# Side-chain edits to a minibinder against a cyanobacterial helix-turn-helix protein

The target is a helix-turn-helix domain-containing protein from Cyanobacteriota, possibly a single domain of it.

Target sequence: MKIEIAETADELKTLLGKQKTSQKFLRVQALYLLKTGQVKTVTDLSNLLGKHRVTVQNWLKLYKKEGLQGLLQDRHSGGRKSSIPDWAIEELKKKVKEKKEFKTYGEIQQWFKEELGVDASYMAVYELVRYKLKAKVKSRKSRTDR

Starting binder sequence: SFEERVLKILEKYEGSKSKIVRLQARIGREMLREMGVSPEMVAKALIPQFAGNAEEAARELRKLYEEDQKEKAQ

The two are predicted to dock like this:
């Protein structure tokens, strides 16, 4: 995907220092790496950032449509109900396999947002864990109280 | 300090045999040292970057980040 980046490399560098969340930081970093020529394809960019290609594509699409202001706005993402893509479900399964236990569904929700860039609702996370991971959890019958 | 510990991990992985890991680490160090990005932000950004290419580096950095967050919560 070819994209014109209106900001200079120096402007983007300055913006990186001002970001308050890792998600916005990575979005600005994506632009910076493209502007400075350190990567040339969305595939290489996503690999370097440790993000899925689709996530990065969506950032660039938003930037093309609304510029930096749209890309960095804290507004609700605007549209779709939170759904958890299959690749994010696989990452959660890997985390559970490492015996890194989450204490609450909110913790998982935050992990999805901060680590994977997935904006999942509390209910979507609850349903995922109850539905898919319950079938794979060692204590899947622990909720026998009813 | 947390910043110094993050920098040590980055300097270690600037010597990685993986070209992409070296680049990730070098960019991270430059952001920390030259662009005014906080060490917390650098760590949070680099953990997922390392996880796909250098799981050990991601684990080291995550452990350090979690220890730092635990100390600040006291």
């Amino acid at each position: 995907m070819k994209i014109e980046i209106a900001e200079t490399a120096d402007e983007l560098k300055t913006l990186l220092g001002k970001q308050k969340t890792s998600q916005k930081f990575l979005r600005v970093q994506a632009l910076y790496l493209l502007k400075t020529g350190q990567v040339k394809t969305v595939t290489d960019l996503s690999n370097l950032l440790g993000k899925h290609r689709v996530t990065v594509q969506n950032w660039l699409k938003l930037y093309k449509k609304e510029g930096l202001q749209g890309l960095l706005q804290d507004r609700h993402s605007g549209g779709r109900k939170s759904s958890i893509p299959d690749w994010a479900i696989e990452e959660l399964k890997k985390k559970v396999k490492e015996k890194k236990e989450f204490k609450t569904y909110g913790e998982i929700q935050q992990w999805f947002k901060e680590e994977l860039g997935v904006d999942a609702s509390y209910m979507a996370v609850y349903e995922l864990v109850r539905y898919k991971l319950k079938a794979k959890v060692k204590s899947r019958k622990s909720r026998t109280d009813r | 300090s947390f910043e110094e510990r993050v920098l040590k991990i980055l300097e270690k992985y600037e010597g990685s045999k993986s070209k992409i890991v070296r680049l990730q680490a070098r960019i991270g160090r430059e952001m920390l040292r030259e662009m005014g990005v906080s060490p917390e932000m650098v760590a949070k950004a680099l953990i997922p970057q390392f996880a796909g290419n250098a799981e050990e580096a991601a684990r080291e950095l995550r452990k350090l980040y979690e220890e730092d967050q635990k100390e600040k919560a006291q």

All structures and binding effects here are computational predictions, with no experimental measurement behind them.

## Step 1. Positions 27 and 35

Lysine in place of Ile27 and aspartate in place of Met35 greatly weaken predicted affinity, and the parent, here the starting binder, stays. Ile27, on helix 2, grazes target Gln29, Leu33, Gln38 and Leu48, while Met35, in a loop, rests on target Lys13 and Tyr32. The variant has no reliable pose. Charge may be costly on these partly nonpolar surfaces, but the edits cannot be separated.

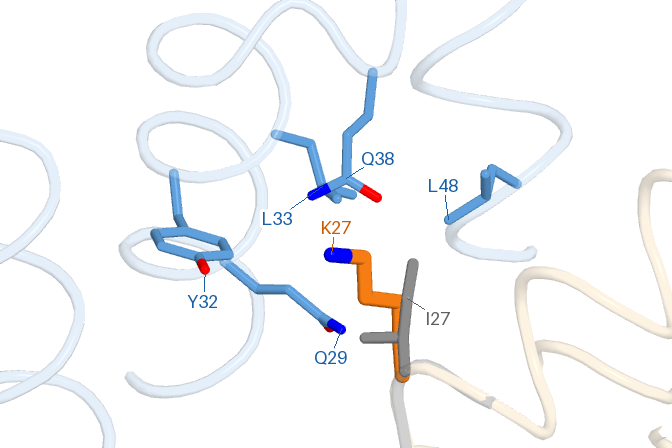
Lysine (orange) in place of Ile27 (gray), overlaid on the parent's pose, with target Gln29, Tyr32, Leu33, Gln38 and Leu48 (blue). Throughout, dashed lines are the polar contacts of just the one model drawn; the discussion ignores those that don't recur across predictions.

## Step 2. Position 41

The complex with arginine in place of Met41 is predicted to be far less tight, so the parent is kept. Met41, on helix 3, lies against target Lys20, Thr21, Ser22 and Phe25. Arginine yields no dependable pose, which suggests that a long, charged side chain suits this site poorly.

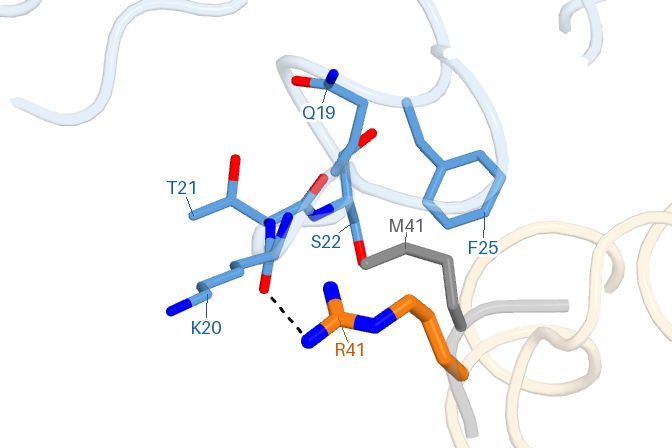
Arginine in place of Met41, with target Lys20, Thr21, Ser22 and Phe25.

## Step 3. Position 48

Computed affinity with glutamate in place of Pro48 turns out higher, and this variant becomes the parent. The proline, in helix 3, only brushes target Leu49 and Gly50. Glutamate forms a salt bridge with target Lys51, although binder Lys44 leaves target Ser22. Both the charge pair and the removal of a proline from a helix may contribute.

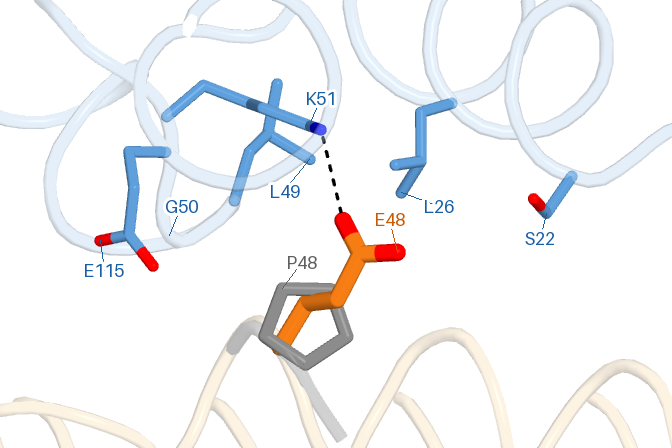
Glutamate in place of Pro48, with target Ser22, Leu26, Leu49, Gly50 and Lys51.

## Step 4. Position 34

With aspartate in place of Glu34, the modelled association seems to hold, and the parent is unchanged. This loop glutamate scarcely reaches target Lys13, and the shorter aspartate makes no stable contact, so little appears to be at stake.

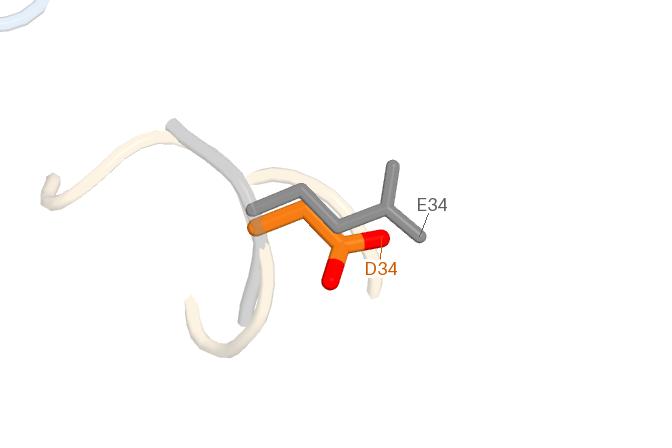
Aspartate in place of Glu34, with no target residue near enough to show.

## Step 5. Positions 24 and 41

Arginine in place of Gln24 and glutamate in place of Met41 sharply reduce predicted affinity and are discarded. Gln24, on helix 2, hydrogen-bonds to the backbone of target Asn47 and Leu48 and leans on the latter. The variant cannot be placed with confidence. Charge beside target Phe25 could again be the difficulty, though the arginine may share responsibility.

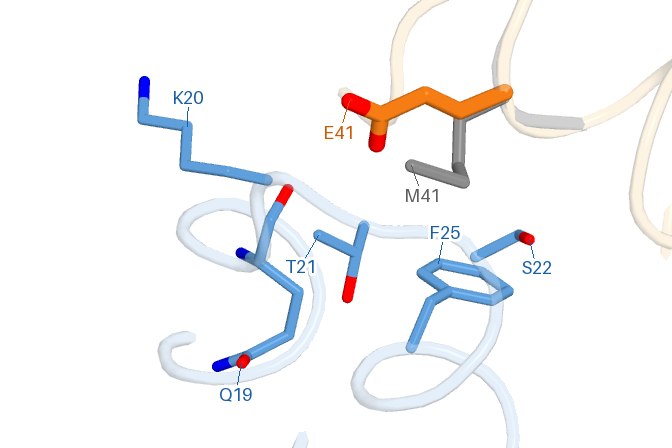
Glutamate in place of Met41, overlaid on the parent's pose, with target Lys20, Thr21, Ser22 and Phe25.

## Step 6. Position 31

The complex with phenylalanine in place of Met31 is predicted to be about as tight as the parent's, and the edit is not kept. From helix 2, methionine contacts target Phe25 and Gln29. The ring adds target Leu16 and Tyr32, and binder Glu48 meets target Leu26. Why these additions bring no gain is unclear.

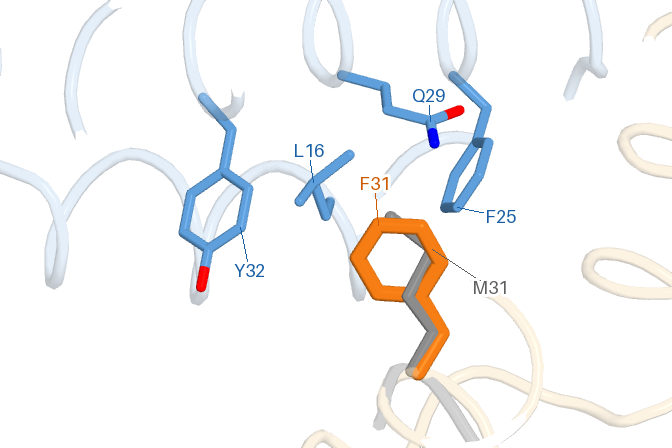
Phenylalanine in place of Met31, with target Leu16, Phe25, Gln29 and Tyr32.

## Step 7. Position 41

Predicted affinity rises with isoleucine in place of Met41, giving a new parent. Isoleucine keeps the same partners, target Lys20, Thr21, Ser22 and Phe25. Binder Met31 trades target Gln29 for Tyr32, binder Met35 reaches target Leu16, and binder Ala45 reaches target Leu26, while binder Asn53 loses its hydrogen bond to the target Asn47 backbone. A less flexible hydrophobic side chain may seat helix 3 better.

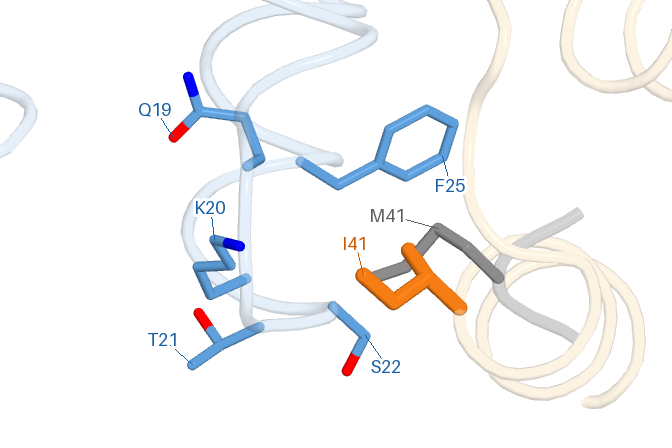
Isoleucine in place of Met41, with target Lys20, Thr21, Ser22 and Phe25.

## Step 8. Position 49

With methionine in place of Gln49, the computed association seems to deteriorate severely, and the parent stands. The helix 3 glutamine hydrogen-bonds to target Gln29 and touches target Leu49. Methionine keeps the leucine and adds target Leu26, but forfeits the hydrogen bond. Binder Met31 and Val37 also lose packing, despite new contacts from binder Glu48. The bond to target Gln29 probably helps position the binder.

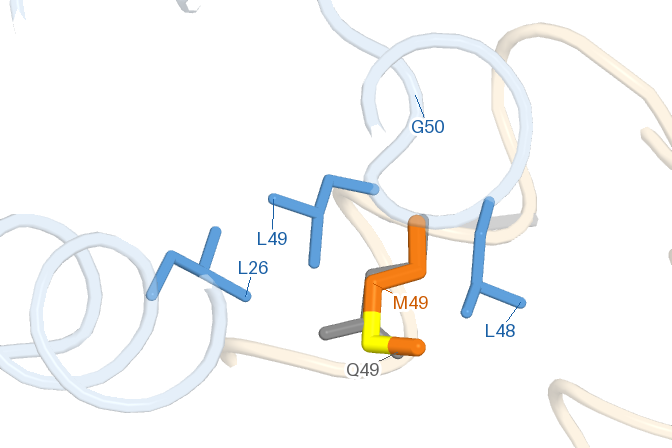
Methionine in place of Gln49, the parent overlaid on the new pose, with target Leu26, Leu48, Leu49 and Gly50.

## Step 9. Positions 26 and 45

Methionine in place of Arg26 and isoleucine in place of Ala45 greatly weaken predicted affinity, and neither is retained. Arg26, on helix 2, hydrogen-bonds to target Gln38, and Ala45, on helix 3, sits against target Phe25 and Leu26. No trustworthy pose emerges. The cause could be the missing hydrogen bond, crowding where alanine fitted, or both.

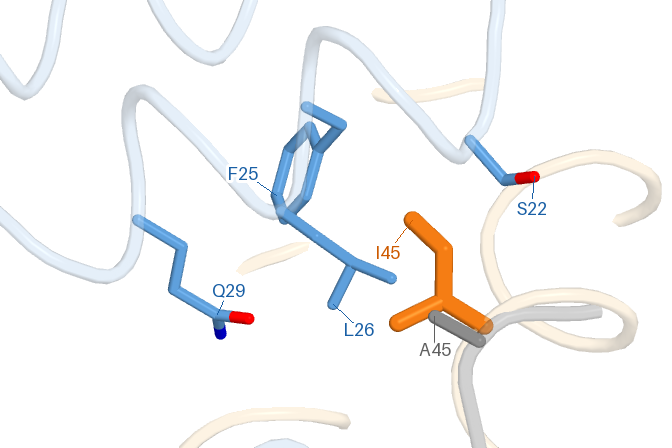
Isoleucine in place of Ala45, with target Ser22, Phe25, Leu26 and Gln29.

## Step 10. Positions 23 and 37

The complex with tyrosine in place of Leu23 and lysine in place of Val37 is modelled as much looser, so the parent remains. On helix 2, tyrosine keeps leucine's contact with target Leu48, adds target Leu33 and Gln38, and hydrogen-bonds to that glutamine. In the loop, valine covers target Leu16 and Phe25, whereas lysine only skims target Gly17. Helix 3 gains contacts while helix 2 loses others. Lost nonpolar cover or a bulky ring could each be responsible.

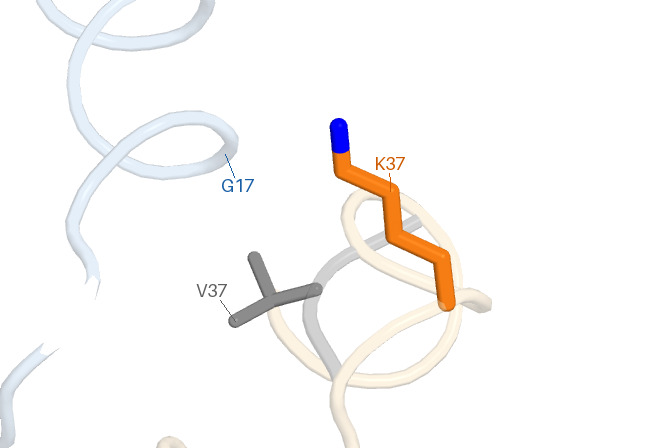
Lysine in place of Val37, the parent overlaid on the new pose, with target Gly17.

## Step 11. Positions 27 and 34

Computed affinity with valine in place of Ile27 and isoleucine in place of Glu34 turns out higher, and both are carried forward. Valine preserves the contact with target Leu33. Unlike the glutamate, Ile34 settles against target Lys13 and Leu16, as binder Met35 gives up those residues and target Tyr32. Binder Glu30 now touches and hydrogen-bonds to that tyrosine, and binder Met31 regains target Gln29. The loop seems to repack favorably, though neither edit is tested alone.

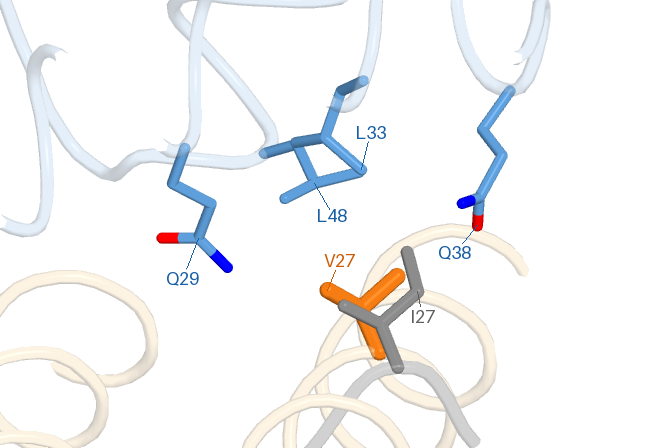
Valine in place of Ile27, with target Gln29, Leu33, Gln38 and Leu48.

## Step 12. Position 30

With glutamine in place of Glu30, the predicted association seems to hold, and the parent is retained. The helix 2 glutamate hydrogen-bonds to target Tyr32 and Gln38 and lies against the tyrosine. Glutamine keeps only the bond to target Gln38, so the charge and the tyrosine contact appear dispensable here.

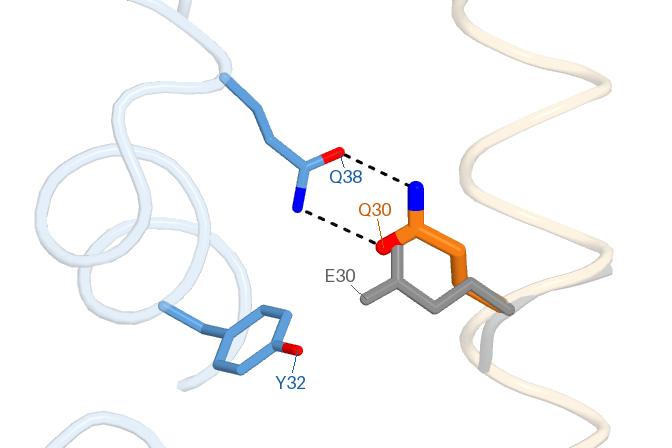
Glutamine in place of Glu30, with target Tyr32 and Gln38.

## Step 13. Positions 34 and 44

Tryptophan in place of Ile34 and serine in place of Lys44 strongly reduce predicted affinity and are dropped. Tryptophan keeps target Lys13 and Leu16 and adds Tyr32. On helix 3, serine hardly reaches target Ser22, against which lysine rests. Binder Ile41 also leaves that residue, while binder Glu48 hydrogen-bonds to it. These contacts do not readily explain so large a loss.

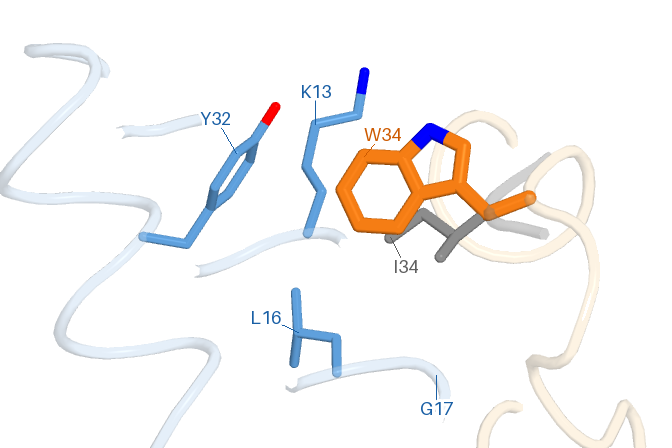
Tryptophan in place of Ile34, with target Lys13, Leu16, Gly17 and Tyr32.

## Step 14. Position 31

The complex with glutamine in place of Met31 is predicted to be far less tight, and the parent stays. Methionine now spans target Leu16, Phe25, Gln29 and Tyr32. Glutamine keeps target Phe25 and hydrogen-bonds to Gln29, but abandons the other two, and binder Glu30 also loses target Tyr32. Since phenylalanine is tolerated in step 6, this site probably needs broad nonpolar cover.

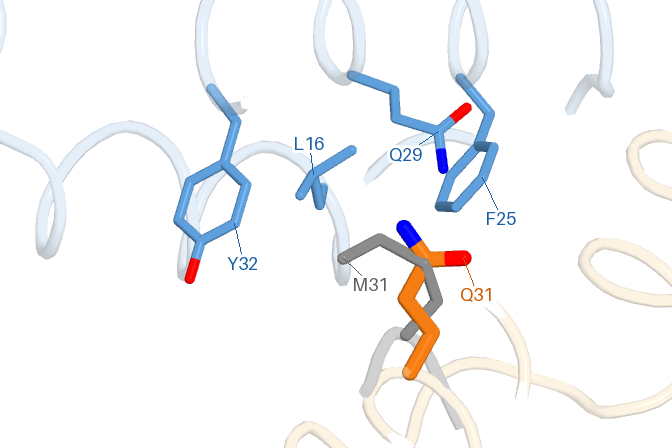
Glutamine in place of Met31, with target Leu16, Phe25, Gln29 and Tyr32.

## Step 15. Positions 23 and 31

Modelled affinity with phenylalanine in place of Leu23 and isoleucine in place of Met31 turns out much lower, and neither edit is kept. Phe23 adds target Gln38 and Val39 to Leu48. Ile31 retains target Phe25 and Gln29 but misses Leu16 and Tyr32, and binder Ile34 also loses target Leu16. Isoleucine may lack the necessary reach, although the added ring could also interfere.

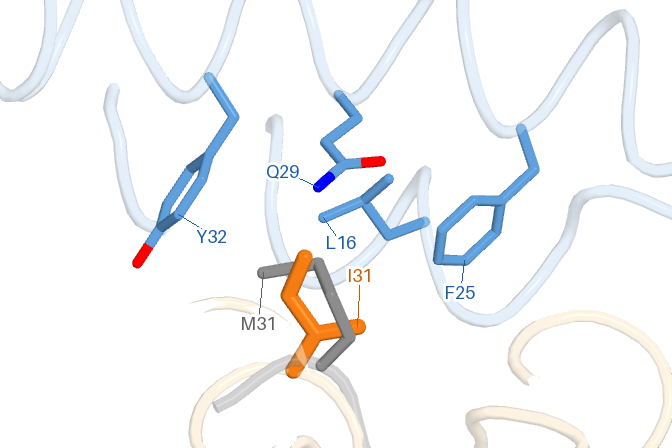
Isoleucine in place of Met31, with target Leu16, Phe25, Gln29 and Tyr32.

## Step 16. Positions 34 and 48

With valine in place of Ile34 and isoleucine in place of Glu48, the computed association seems to hold, leaving the parent as it is. Valine keeps target Lys13 but loses Leu16. Ile48 exchanges the salt bridge to target Lys51 for packing against target Leu26. That packing may compensate, or part of the gain in step 3 may come from simply removing proline.

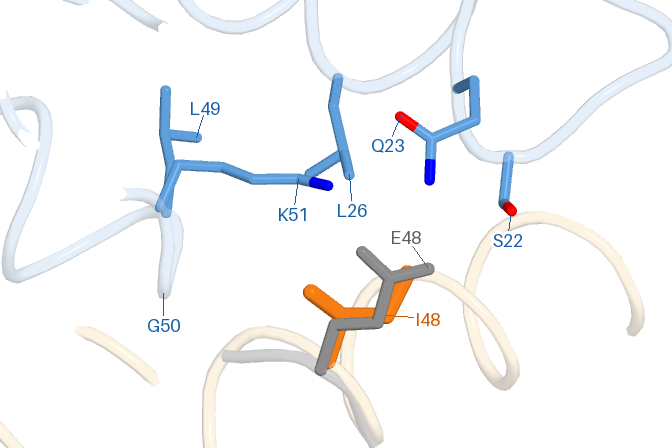
Isoleucine in place of Glu48, with target Ser22, Leu26, Leu49 and Lys51.

## Step 17. Positions 24 and 44

Isoleucine in place of Gln24 and arginine in place of Lys44 leave predicted affinity about the same and are not adopted. Isoleucine still touches target Leu48 but cannot make glutamine's hydrogen bonds to the target backbone. Arginine only grazes target Ser22, and binder Gln49 gains target Leu48. Those hydrogen bonds therefore seem replaceable.

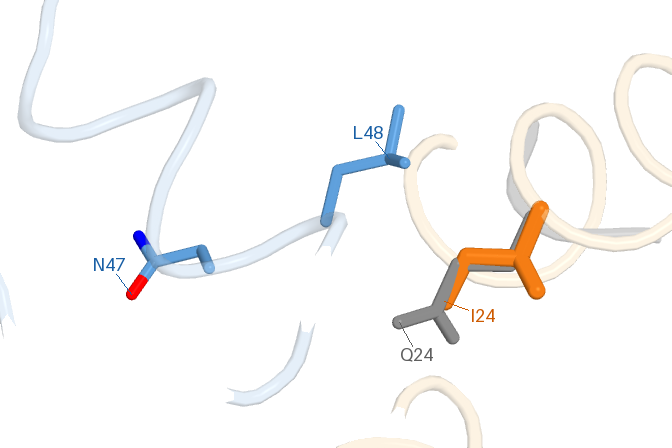
Isoleucine in place of Gln24, with target Asn47 and Leu48.

## Final design and what the predictions favor

The best design comes from step 11 and carries Val27, Ile34, Ile41 and Glu48. Its interface is modelled with confidence, and it is predicted to bind far better than the starting binder.

Final binder sequence: SFEERVLKILEKYEGSKSKIVRLQARVGREMLRIMGVSPEIVAKALIEQFAGNAEEAARELRKLYEEDQKEKAQ

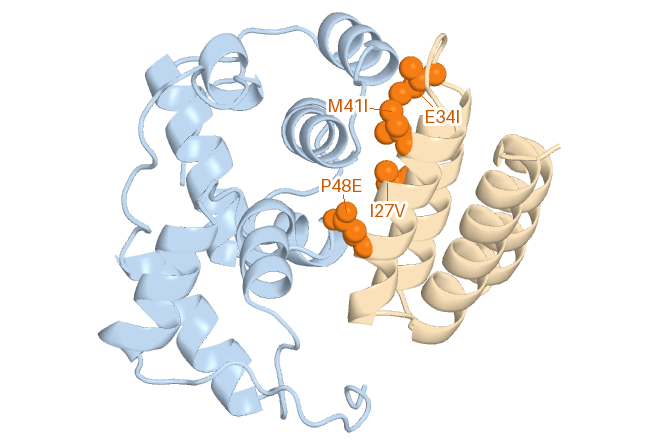
The final complex, with the target pale blue, the binder pale orange and side chains that differ from the start as orange spheres.

The predictions favor nonpolar cover around target Phe25 and Leu16. Binder position 31 suits a far-reaching hydrophobic side chain, methionine or phenylalanine, and position 41 prefers isoleucine. Binder Val37 and Ala45 also flank target Phe25, while Val27 and Ile34, favored as a pair, cover target Leu33, Lys13 and Leu16.

The polar contact best supported is the hydrogen bond from binder Gln49 to target Gln29. Binder position 48 does better with glutamate near target Lys51 than with proline, though isoleucine is tolerated alongside Val34. Binder positions 24 and 30 allow some latitude.

In the binder, the predictions argue against arginine at 41, glutamine at 31 and methionine at 49. On weaker evidence from paired edits, they also disfavor charge at 27, 35 and 37, glutamate at 41, aromatic rings at 23 and 34, and added bulk at 45.